# Designing a minibinder against the IPExxxVDY family protein from *Flavobacterium*

Target sequence, which may be one domain of the protein: MGVQLYILLSQNLKDFMKVEFKAISESDFRETGSILLFNTERPRCYGIIFNEEISFKFGWQSDLITPEINEVSENVYSLGIDLNFAIIDFNKNSIVTNLLLDYFFYLTKLYEDYLYVITELSIIRIELVTFTIIETLYLPDIFKEIVFDKNRIEVKCFNDEIAYFAI

Starting minibinder sequence, 77 residues: MIINFDDLTEEEFEELLEFAEELVDEYLEDSDDSDSEESKKRRNRLIKRLIYALAKAEKIGFTEEDYKEYIKFLVER

Folding the sequences together gives this model.
């Protein structure tokens, strides 16, 4: 069996296990047997994140923006929307992080071995090996920009103030 | 694909800022807010908070009422 056949088989397995997101109705949300990831007090939108083996369902309130979903490592996905942030490990079919945020979720950034969960007024540094919070940086004003440098991680706010993570 | 807020041009950012200001000012008129320094700070903070949602929102199909409902959601937290 040659290296080319192994590569082809490997690629087909990745395509089969691909993680997808799908918006669903409230009635579908109530009826589906998917694992509950999170819901809110006044949900207006519902979705599932799934592969061929397992699915997770969730509800959120904001209909202006869609959930941000990123593959943060092989078969490990982050999901952020409104005041919810979660990480699902599809290798283990488990929820490895499930946070209720103090401030509205904006985006995530990967840098080296860390995932930075960026919110309006805070940034949560999560270690990718353990999926644990190492540090939370609180900002003096609303987040605008983050810049990763060898010596430091610089966060700029709308009022031009700057905050730092130490590397 | 999620649009990264950092990828906006200066012109695109200024358009979002102007739109956010209009929405917030319309909301605050309905709320009978005061002209204090505290009210001015709350206005500016709300504008900043709204810009991110506008940058991420798909622009098609949203009504003025949809934006007002989102502003209410922001204020409640």
């Amino acid at each position: 069996m040659g290296v080319q056949l192994y590569i082809l088989l490997s690629q087909n397995l990745k395509d089969f296990m691909k993680v997808e997101f799908k918006a669903i109705s409230e009635s579908d949300f109530r009826e589906t047997g998917s694992i509950l990831l999170f819901n809110t007090e006044r949900p207006r939108c519902y979705g599932i994140i799934f592969n061929e083996e397992i699915s997770f369902k969730f509800g959120w309130q904001s209909d202006l923006i869609t959930p941000e979903i990123n593959e943060v490592s092989e078969n490990v996905y982050s999901l952020g929307i409104d005041l919810n942030f979660a990480i699902i490990d599809f290798n283990k079919n488990s929820i490895v992080t499930n946070l209720l945020l103090d401030y509205f979720f904006y985006l995530t950034k990967l840098y080296e071995d860390y995932l930075y969960v960026i919110t309006e007024l805070s940034i949560i540094r999560i270690e990718l090996v353990t999926f644990t919070i190492i540090e939370t940086l609180y900002l003096p004003d609303i987040f605008k920009e983050i810049v990763f440098d060898k010596n430091r991680i610089e966060v700029k706010c709308f009022n031009d103030e700057i905050a730092y993570f130490a590397i | 694909m999620i649009i990264n807020f950092d990828d906006l041009t200066e012109e695109e950012f200024e358009e979002l800022l102007e739109f956010a200001e209009e929405l917030v000012d319309e909301y605050l008129e309905d709320s009978d807010d005061s002209d204090s320094e505290e009210s001015k700070k709350r206005r500016n903070r709300l504008i900043k908070r709204l810009i991110y949602a506008l940058a991420k929102a798909e622009k098609i199909g949203f009504t003025e009422e949809d934006y007002k409902e989102y502003i209410k959601f922001l204020v409640e937290r």

Every structure, contact and binding outcome below is computed; no laboratory measurement of affinity supports any of them.

## 1. Tyr70→Phe

The first replacement, Tyr70→Phe on the binder's third helix, is predicted to weaken binding. Tyr70 lies against the target's Ser62 and Leu64. Phenylalanine keeps both contacts and adds the target's Ile65, so the contacts alone do not explain the loss. What disappears is the hydroxyl group, and its polarity may be useful beside Ser62. The starting sequence remains the parent sequence.

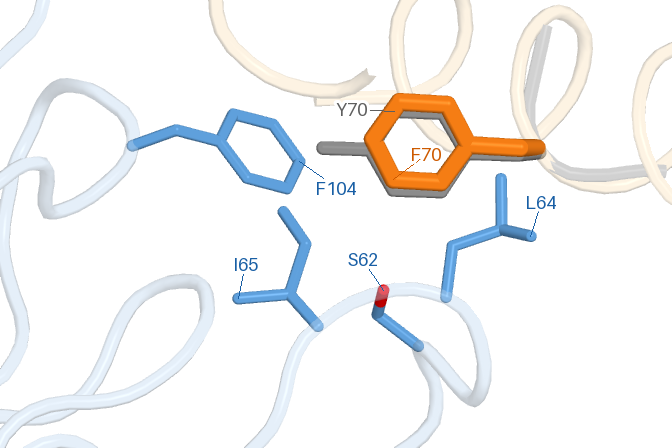
Close-up of Tyr70→Phe, with the old side chain in gray, the new one in orange, and the target's Ser62, Leu64, Ile65 and Phe104 in blue. The close-ups each come from a single predicted structure, whose polar contacts are dashed; the text counts only contacts that most of the models share.

## 2. Phe62→Tyr

With Phe62→Tyr, in the loop before the binder's third helix, predicted affinity rises. Phe62 sits against the target's Asp63 and Leu64. Tyrosine keeps the Leu64 contact, and its side chain hydrogen-bonds to the backbone of both target residues. A ring with a polar group probably suits this mixed stretch of loop better than a purely greasy one. Tyr62 enters the parent sequence.

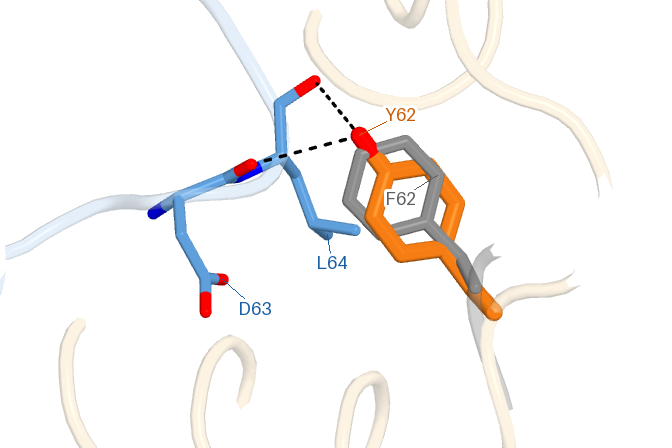
Close-up of Phe62→Tyr beside the target's Asp63 and Leu64.

## 3. Leu74→Tyr

Leu74→Tyr, on the third helix, is computed to be strongly unfavorable. In the parent sequence, Leu74 rests on the target's Phe104. With tyrosine there, the model no longer settles on a reliable placement of the side chain, so its new contacts cannot be read. The likeliest reason is size: a bulky ring replaces a compact side chain. Leu74 stays.

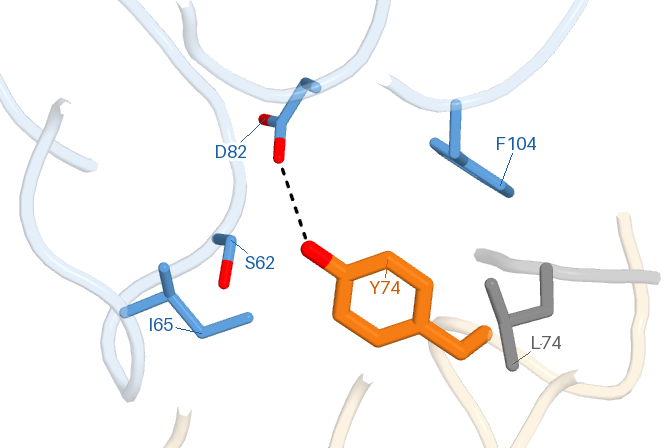
Close-up of Leu74→Tyr, drawn with the target's Ser62, Ile65, Asp82 and Phe104.

## 4. Tyr62→Asn

The next design returns to the loop with Tyr62→Asn, and predicted binding is improved again. Asparagine gives up the modelled hydrogen bonds to the backbone of the target's Asp63 and Leu64, keeping only its contact with Leu64. Those hydrogen bonds are therefore not essential to a good prediction. Across the three residues tried here, the trend runs from phenylalanine through tyrosine to asparagine, which suggests that polarity is welcome at this position. Asn62 joins the parent sequence.

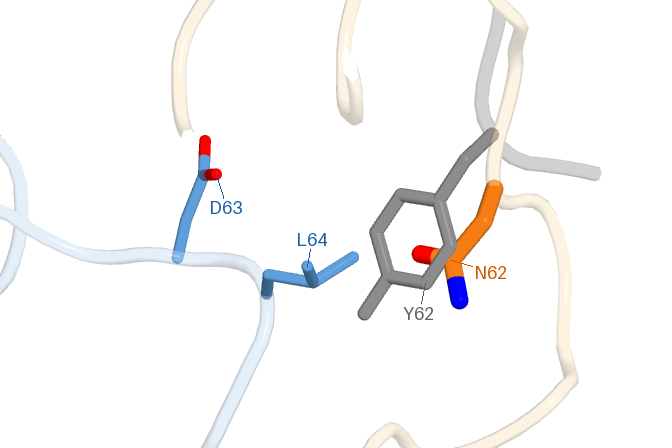
Close-up of Tyr62→Asn beside the target's Asp63 and Leu64.

## 5. Glu76→Gln

Glu76→Gln, near the end of the third helix, leaves predicted binding about the same. Glu76 forms a salt bridge with the target's Arg42; the uncharged glutamine makes only slight contact with Arg42 and Gln61. Elsewhere, the binder's Asp6 is no longer close to the target's Glu145, a pairing of like charges. Easing that repulsion may offset the lost salt bridge. The parent sequence keeps Glu76.

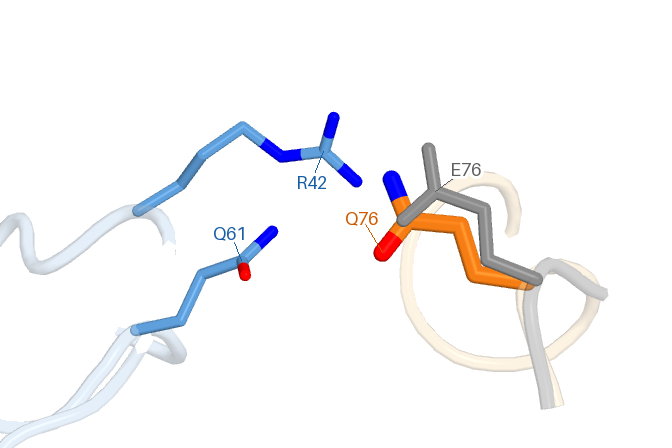
Close-up of Glu76→Gln with the target's Arg42 and Gln61.

## 6. Ala53→Ile

For Ala53→Ile, on the binder's second helix, predicted affinity falls. Alanine has only a glancing contact with the target's Leu64 and Ile65, while isoleucine presses more fully against Ile65. More greasy contact would often be expected to help, yet here it does not. The added bulk may crowd a place where the helix already sits close to the target. Ala53 is retained.

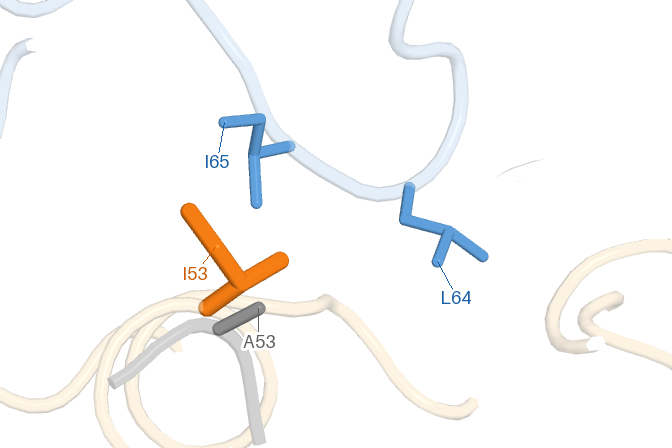
Close-up of Ala53→Ile with the target's Leu64 and Ile65.

## 7. Phe5→Tyr, Lys48→Tyr and Arg49→Trp

This design combines Phe5→Tyr in the binder's first loop with Lys48→Tyr and Arg49→Trp on its second helix. Together they are predicted to weaken binding greatly. Lys48 and Arg49 form salt bridges with the target's Asp141 and Glu120, and both are lost. Tyr48 still touches Ile142 and Phe158, while Trp49 turns to Ile65, Phe104 and Tyr106. Tyr5 keeps Phe158 but loses Lys144.

The whole binder also shifts in the model. Its Arg45 picks up a salt bridge with Glu120, but Lys56 loses its contact with Ile65. Removing two positive charges that face acidic residues is a plausible cause, though the three replacements cannot be separated. None is carried forward.

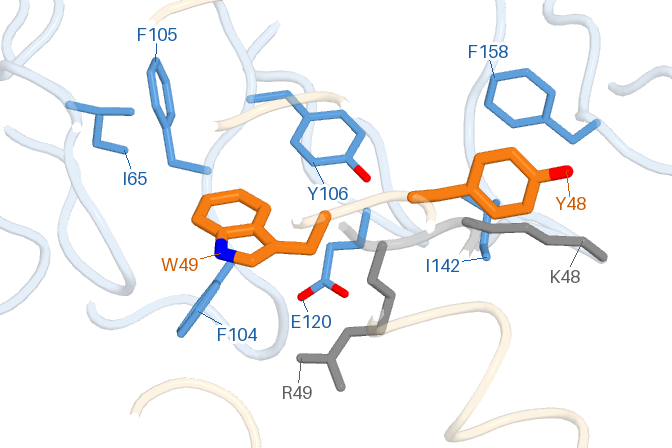
Close-up of Lys48→Tyr and Arg49→Trp among target residues including Phe104, Glu120, Ile142 and Phe158.

## 8. Arg49→Lys

Arg49→Lys keeps the positive charge on the second helix, and predicted binding is reduced. The salt bridge with the target's Glu120 survives, but the contact with Ile142 does not. Charge alone therefore seems insufficient: the larger arginine can pair with the acid and cover the neighboring greasy residue too. The parent sequence still carries Arg49.

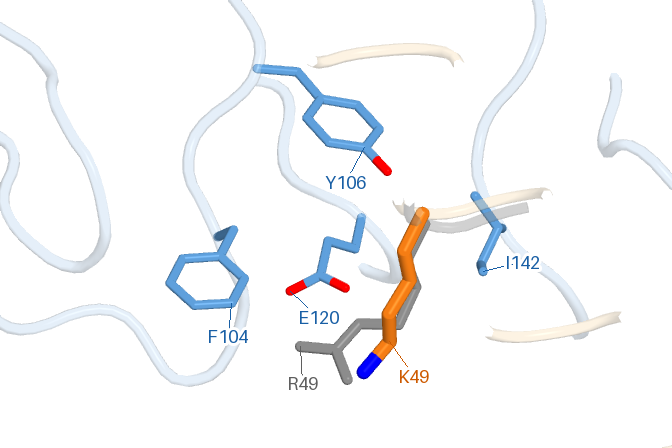
Close-up of Arg49→Lys with the target's Phe104, Tyr106, Glu120 and Ile142.

## 9. Phe5→Leu

Phe5→Leu, in the first loop, leaves predicted binding essentially unchanged. Phe5 touches the target's Lys144 and Phe158, and leucine keeps only Phe158. Other binder residues adjust: Phe13 reaches Lys144, and Asn4 meets Leu107. An aromatic ring does not appear to be required here, perhaps because a smaller greasy side chain still covers Phe158. Phe5 remains in the parent sequence.

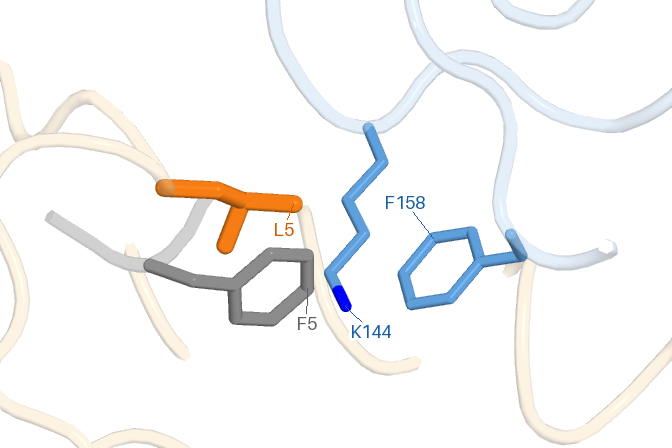
Close-up of Phe5→Leu with the target's Lys144 and Phe158.

## 10. Ala53→Leu, Glu69→Ser and Tyr70→Ile

Here Ala53→Leu on the second helix is joined by Glu69→Ser and Tyr70→Ile on the third. The set is computed to be highly unfavorable. Leu53 gains contact with the target's Ile65 and Phe104, Ser69 stays at the margin near Arg44 as Glu69 did, and Ile70 keeps Leu64 but loses Ser62. The binder shifts, and its Asp6 forms a salt bridge with the target's Lys109.

That new pairing does not rescue the prediction. Extra bulk at position 53 and the loss of tyrosine at position 70 each accompanied a weaker prediction in earlier designs, so both are suspects, but this design cannot divide the blame. The parent sequence is unchanged.

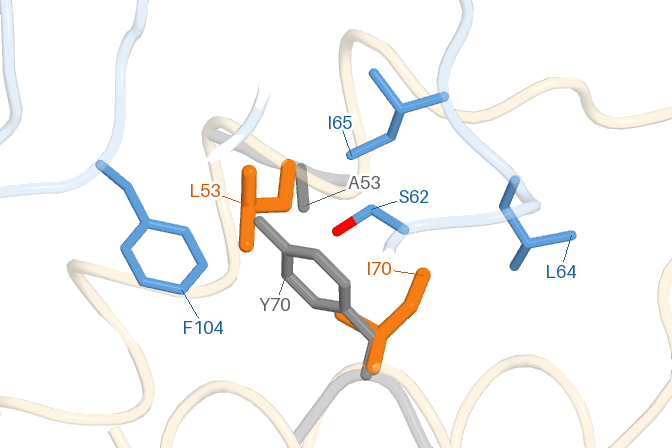
Close-up of Ala53→Leu and Tyr70→Ile with the target's Ser62, Leu64, Ile65 and Phe104.

## 11. Ile2→Lys, Lys56→Gln and Ala57→Met

Three more replacements arrive together: Ile2→Lys near the start of the binder, Lys56→Gln at the end of the second helix, and Ala57→Met just after it. Predicted affinity falls sharply. Neither Ile2 nor Lys2 holds a lasting contact with the target, and Met57 rests on Leu64 just as Ala57 does.

The clearest change is at position 56. Lysine contacts the target's Ile65, forms a salt bridge with Glu68 and hydrogen-bonds to the backbone of Tyr106; glutamine retains only the hydrogen bond. Losing the positive charge opposite Glu68 is a reasonable explanation, though not an isolated one. All three original residues stay.

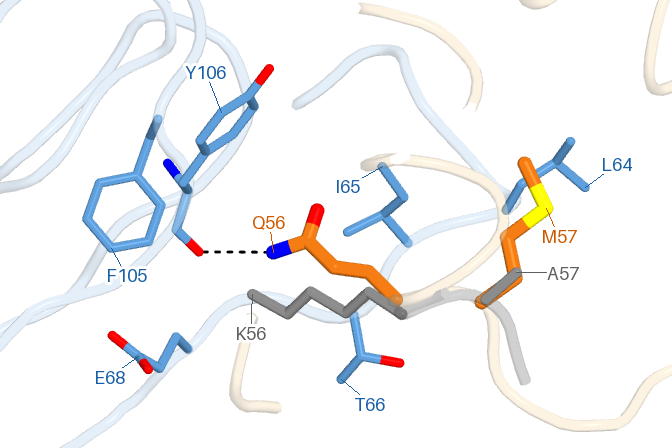
Close-up of Lys56→Gln and Ala57→Met with target residues including Leu64, Ile65, Glu68 and Tyr106.

## 12. Ile51→Thr, Tyr52→Met and Arg77→Tyr

Ile51→Thr and Tyr52→Met on the second helix are combined with Arg77→Tyr at the binder's last residue. As a group they are predicted to strengthen binding. Thr51 still touches the target's Phe158, and Tyr77 meets the same Leu83 and Phe104 as Arg77 did.

Position 52 changes most. Tyr52 hydrogen-bonds to the backbone of the target's Tyr106 and lies against that residue; Met52 loses the hydrogen bond but reaches Tyr106, Phe143, Lys144 and Phe158. Nearby, the binder's Phe5 moves from Lys144 and Phe158 to Tyr106 and Leu107, while Phe13 adds Lys144. A long, greasy methionine may suit this largely aromatic patch, but the gain belongs to the group until its members are tested apart. All three enter the parent sequence.

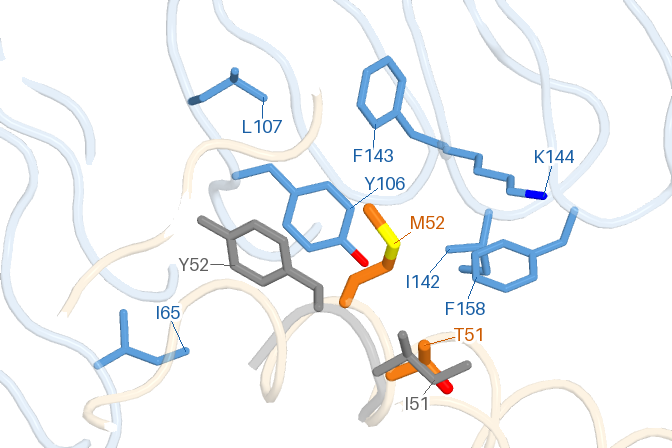
Close-up of Ile51→Thr and Tyr52→Met with target residues including Tyr106, Phe143, Lys144 and Phe158.

## 13. Arg49→Tyr

With Arg49→Tyr, predicted binding is greatly reduced. Tyrosine rests on the target's Phe104 and Glu120, but it cannot replace the salt bridge with Glu120, and it loses Ile142. The binder's Arg45 takes over both of those contacts, while Lys56 lets go of Ile65. The substitute is evidently not enough in the model, probably because an uncharged ring is a poor partner for an acid. Arg49 stays.

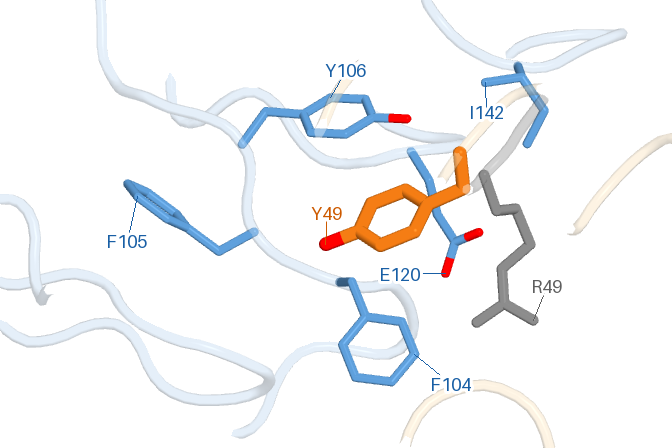
Close-up of Arg49→Tyr with the target's Phe104, Phe105, Tyr106, Glu120 and Ile142.

## 14. Ala57→Ile

Ala57→Ile, in the loop after the second helix, makes no real difference to predicted binding. Both residues rest on the target's Leu64. With isoleucine present, the binder's Asn62 loses its own contact with Leu64, and Asp66 is no longer near the like-charged Asp63. The larger side chain may simply take over surface that Asn62 had covered. The parent sequence keeps Ala57.

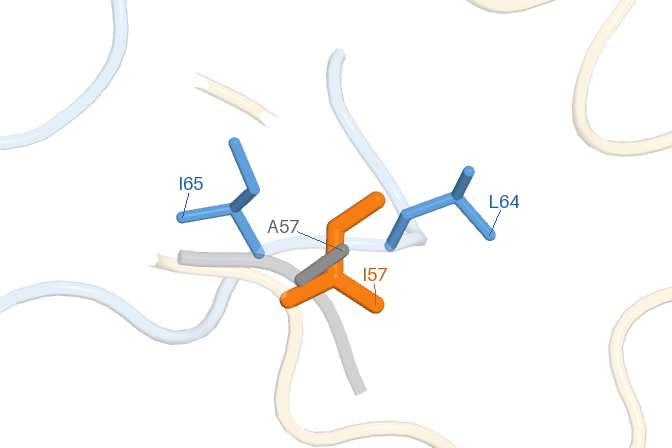
Close-up of Ala57→Ile with the target's Leu64 and Ile65.

## 15. Asp6→Leu

Asp6→Leu, in the first loop, also leaves predicted affinity about level. In the current parent sequence, Asp6 forms a salt bridge with the target's Lys109; leucine finds no stable partner. A salt bridge seen in a model need not add much to the prediction, and this one appears to be worth little. Asp6 is kept.

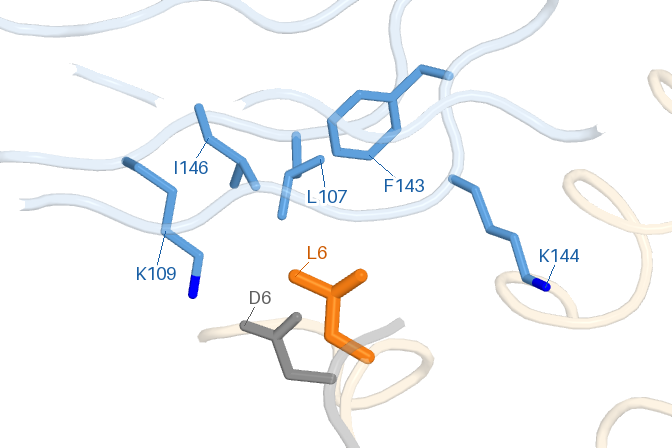
Close-up of Asp6→Leu with the target's Leu107, Lys109, Phe143, Lys144 and Ile146.

## 16. Phe13→Gln

Phe13→Gln, on the binder's first helix, is predicted to leave binding much as it was. Phe13 touches the target's Lys144 and Phe158, whereas glutamine holds neither. The binder's Phe5 swings back to cover those same two residues, giving up Tyr106 and Leu107. One greasy side chain apparently stands in for another. Phe13 remains.

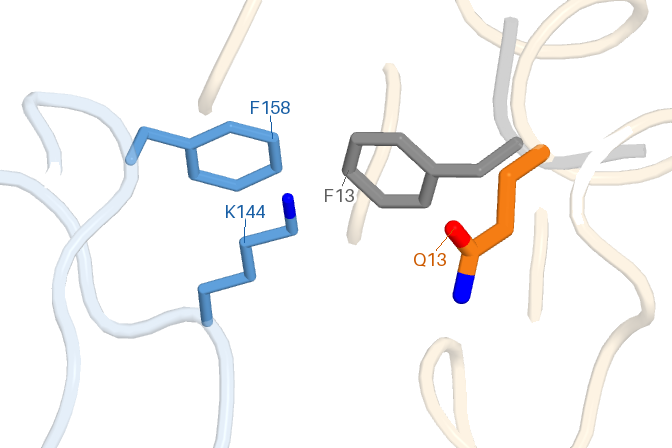
Close-up of Phe13→Gln with the target's Lys144 and Phe158.

## 17. Phe13→Arg, Ala57→Ile and Leu74→Tyr

The last design joins Phe13→Arg on the first helix, Ala57→Ile in the loop and Leu74→Tyr on the third helix. The combination is predicted to weaken binding severely. Arg13 makes no lasting contact, and Phe5 again covers the target's Lys144 and Phe158. Ile57 stays on Leu64, and Tyr74 rests on Phe104, as Leu74 does.

Those preserved contacts do not explain so large a fall. Ala57→Ile was neutral alone and Leu74→Tyr was strongly unfavorable alone, which makes the bulkier ring at position 74 the leading suspect; Phe13→Arg was never tested by itself. The parent sequence stands.

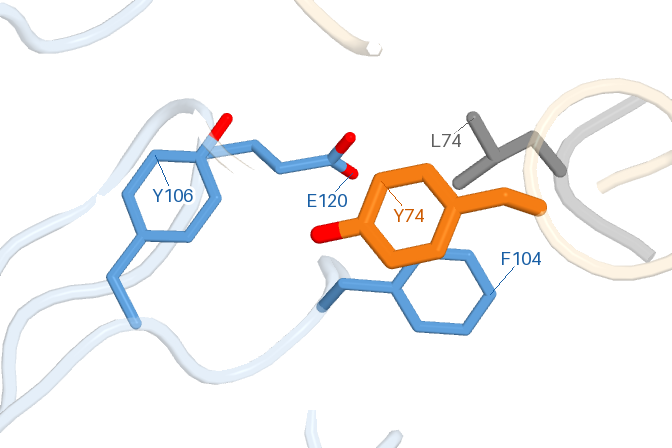
Close-up of Leu74→Tyr with the target's Phe104, Tyr106 and Glu120.

## The overall best design

The best design is the one reached with Ile51→Thr, Tyr52→Met and Arg77→Tyr, on top of the earlier change at position 62 from phenylalanine to asparagine. It is predicted to bind far better than the starting sequence.

Final sequence: MIINFDDLTEEEFEELLEFAEELVDEYLEDSDDSDSEESKKRRNRLIKRLTMALAKAEKIGNTEEDYKEYIKFLVEY

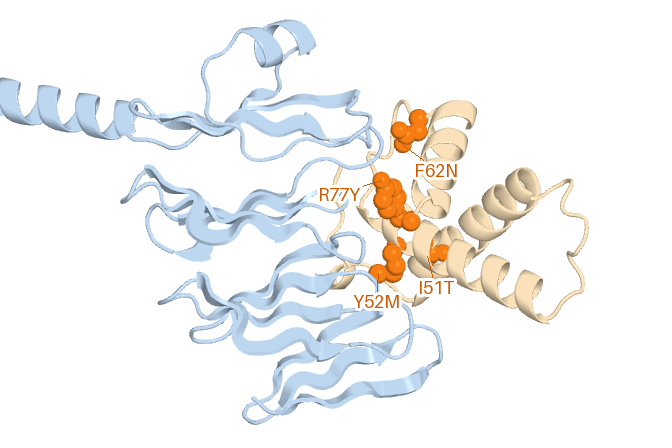
The whole final complex, with the target in pale blue, the binder in pale orange, and the side chains that differ from the start as orange spheres.

## What this target wants from a binder

The predictions favor a second helix that pairs charge with greasy contact. Position 49 has the strongest case: arginine outperforms both lysine and tyrosine, so the side chain should carry a positive charge for the target's Glu120 and enough size to cover Ile142. Lysines at 48 and 56 face Asp141 and Glu68. Keeping them looks prudent, although each was replaced only alongside other residues.

Position 53 favors something small, since isoleucine alone weakens the prediction. Position 52 may favor a long, greasy side chain against Tyr106, Phe143 and Phe158, but methionine was tried only in a group.

On the third helix, the predictions favor leucine over tyrosine at 74, against Phe104, and tyrosine over phenylalanine at 70, beside Ser62 and Leu64. In the loop, position 62 favors a polar side chain, with asparagine the best of those tried.

Other places are forgiving. Positions 5 and 13 share a greasy patch around Lys144 and Phe158, and each tolerates a single replacement. Position 57 accepts isoleucine, and the salt bridges from Asp6 and Glu76 can be lost at little predicted cost.

The things to avoid are removing positive charge opposite the target's acids, adding bulk at 53 or 74, and assuming that one more contact or hydrogen bond must mean tighter binding. In these predictions, it often does not.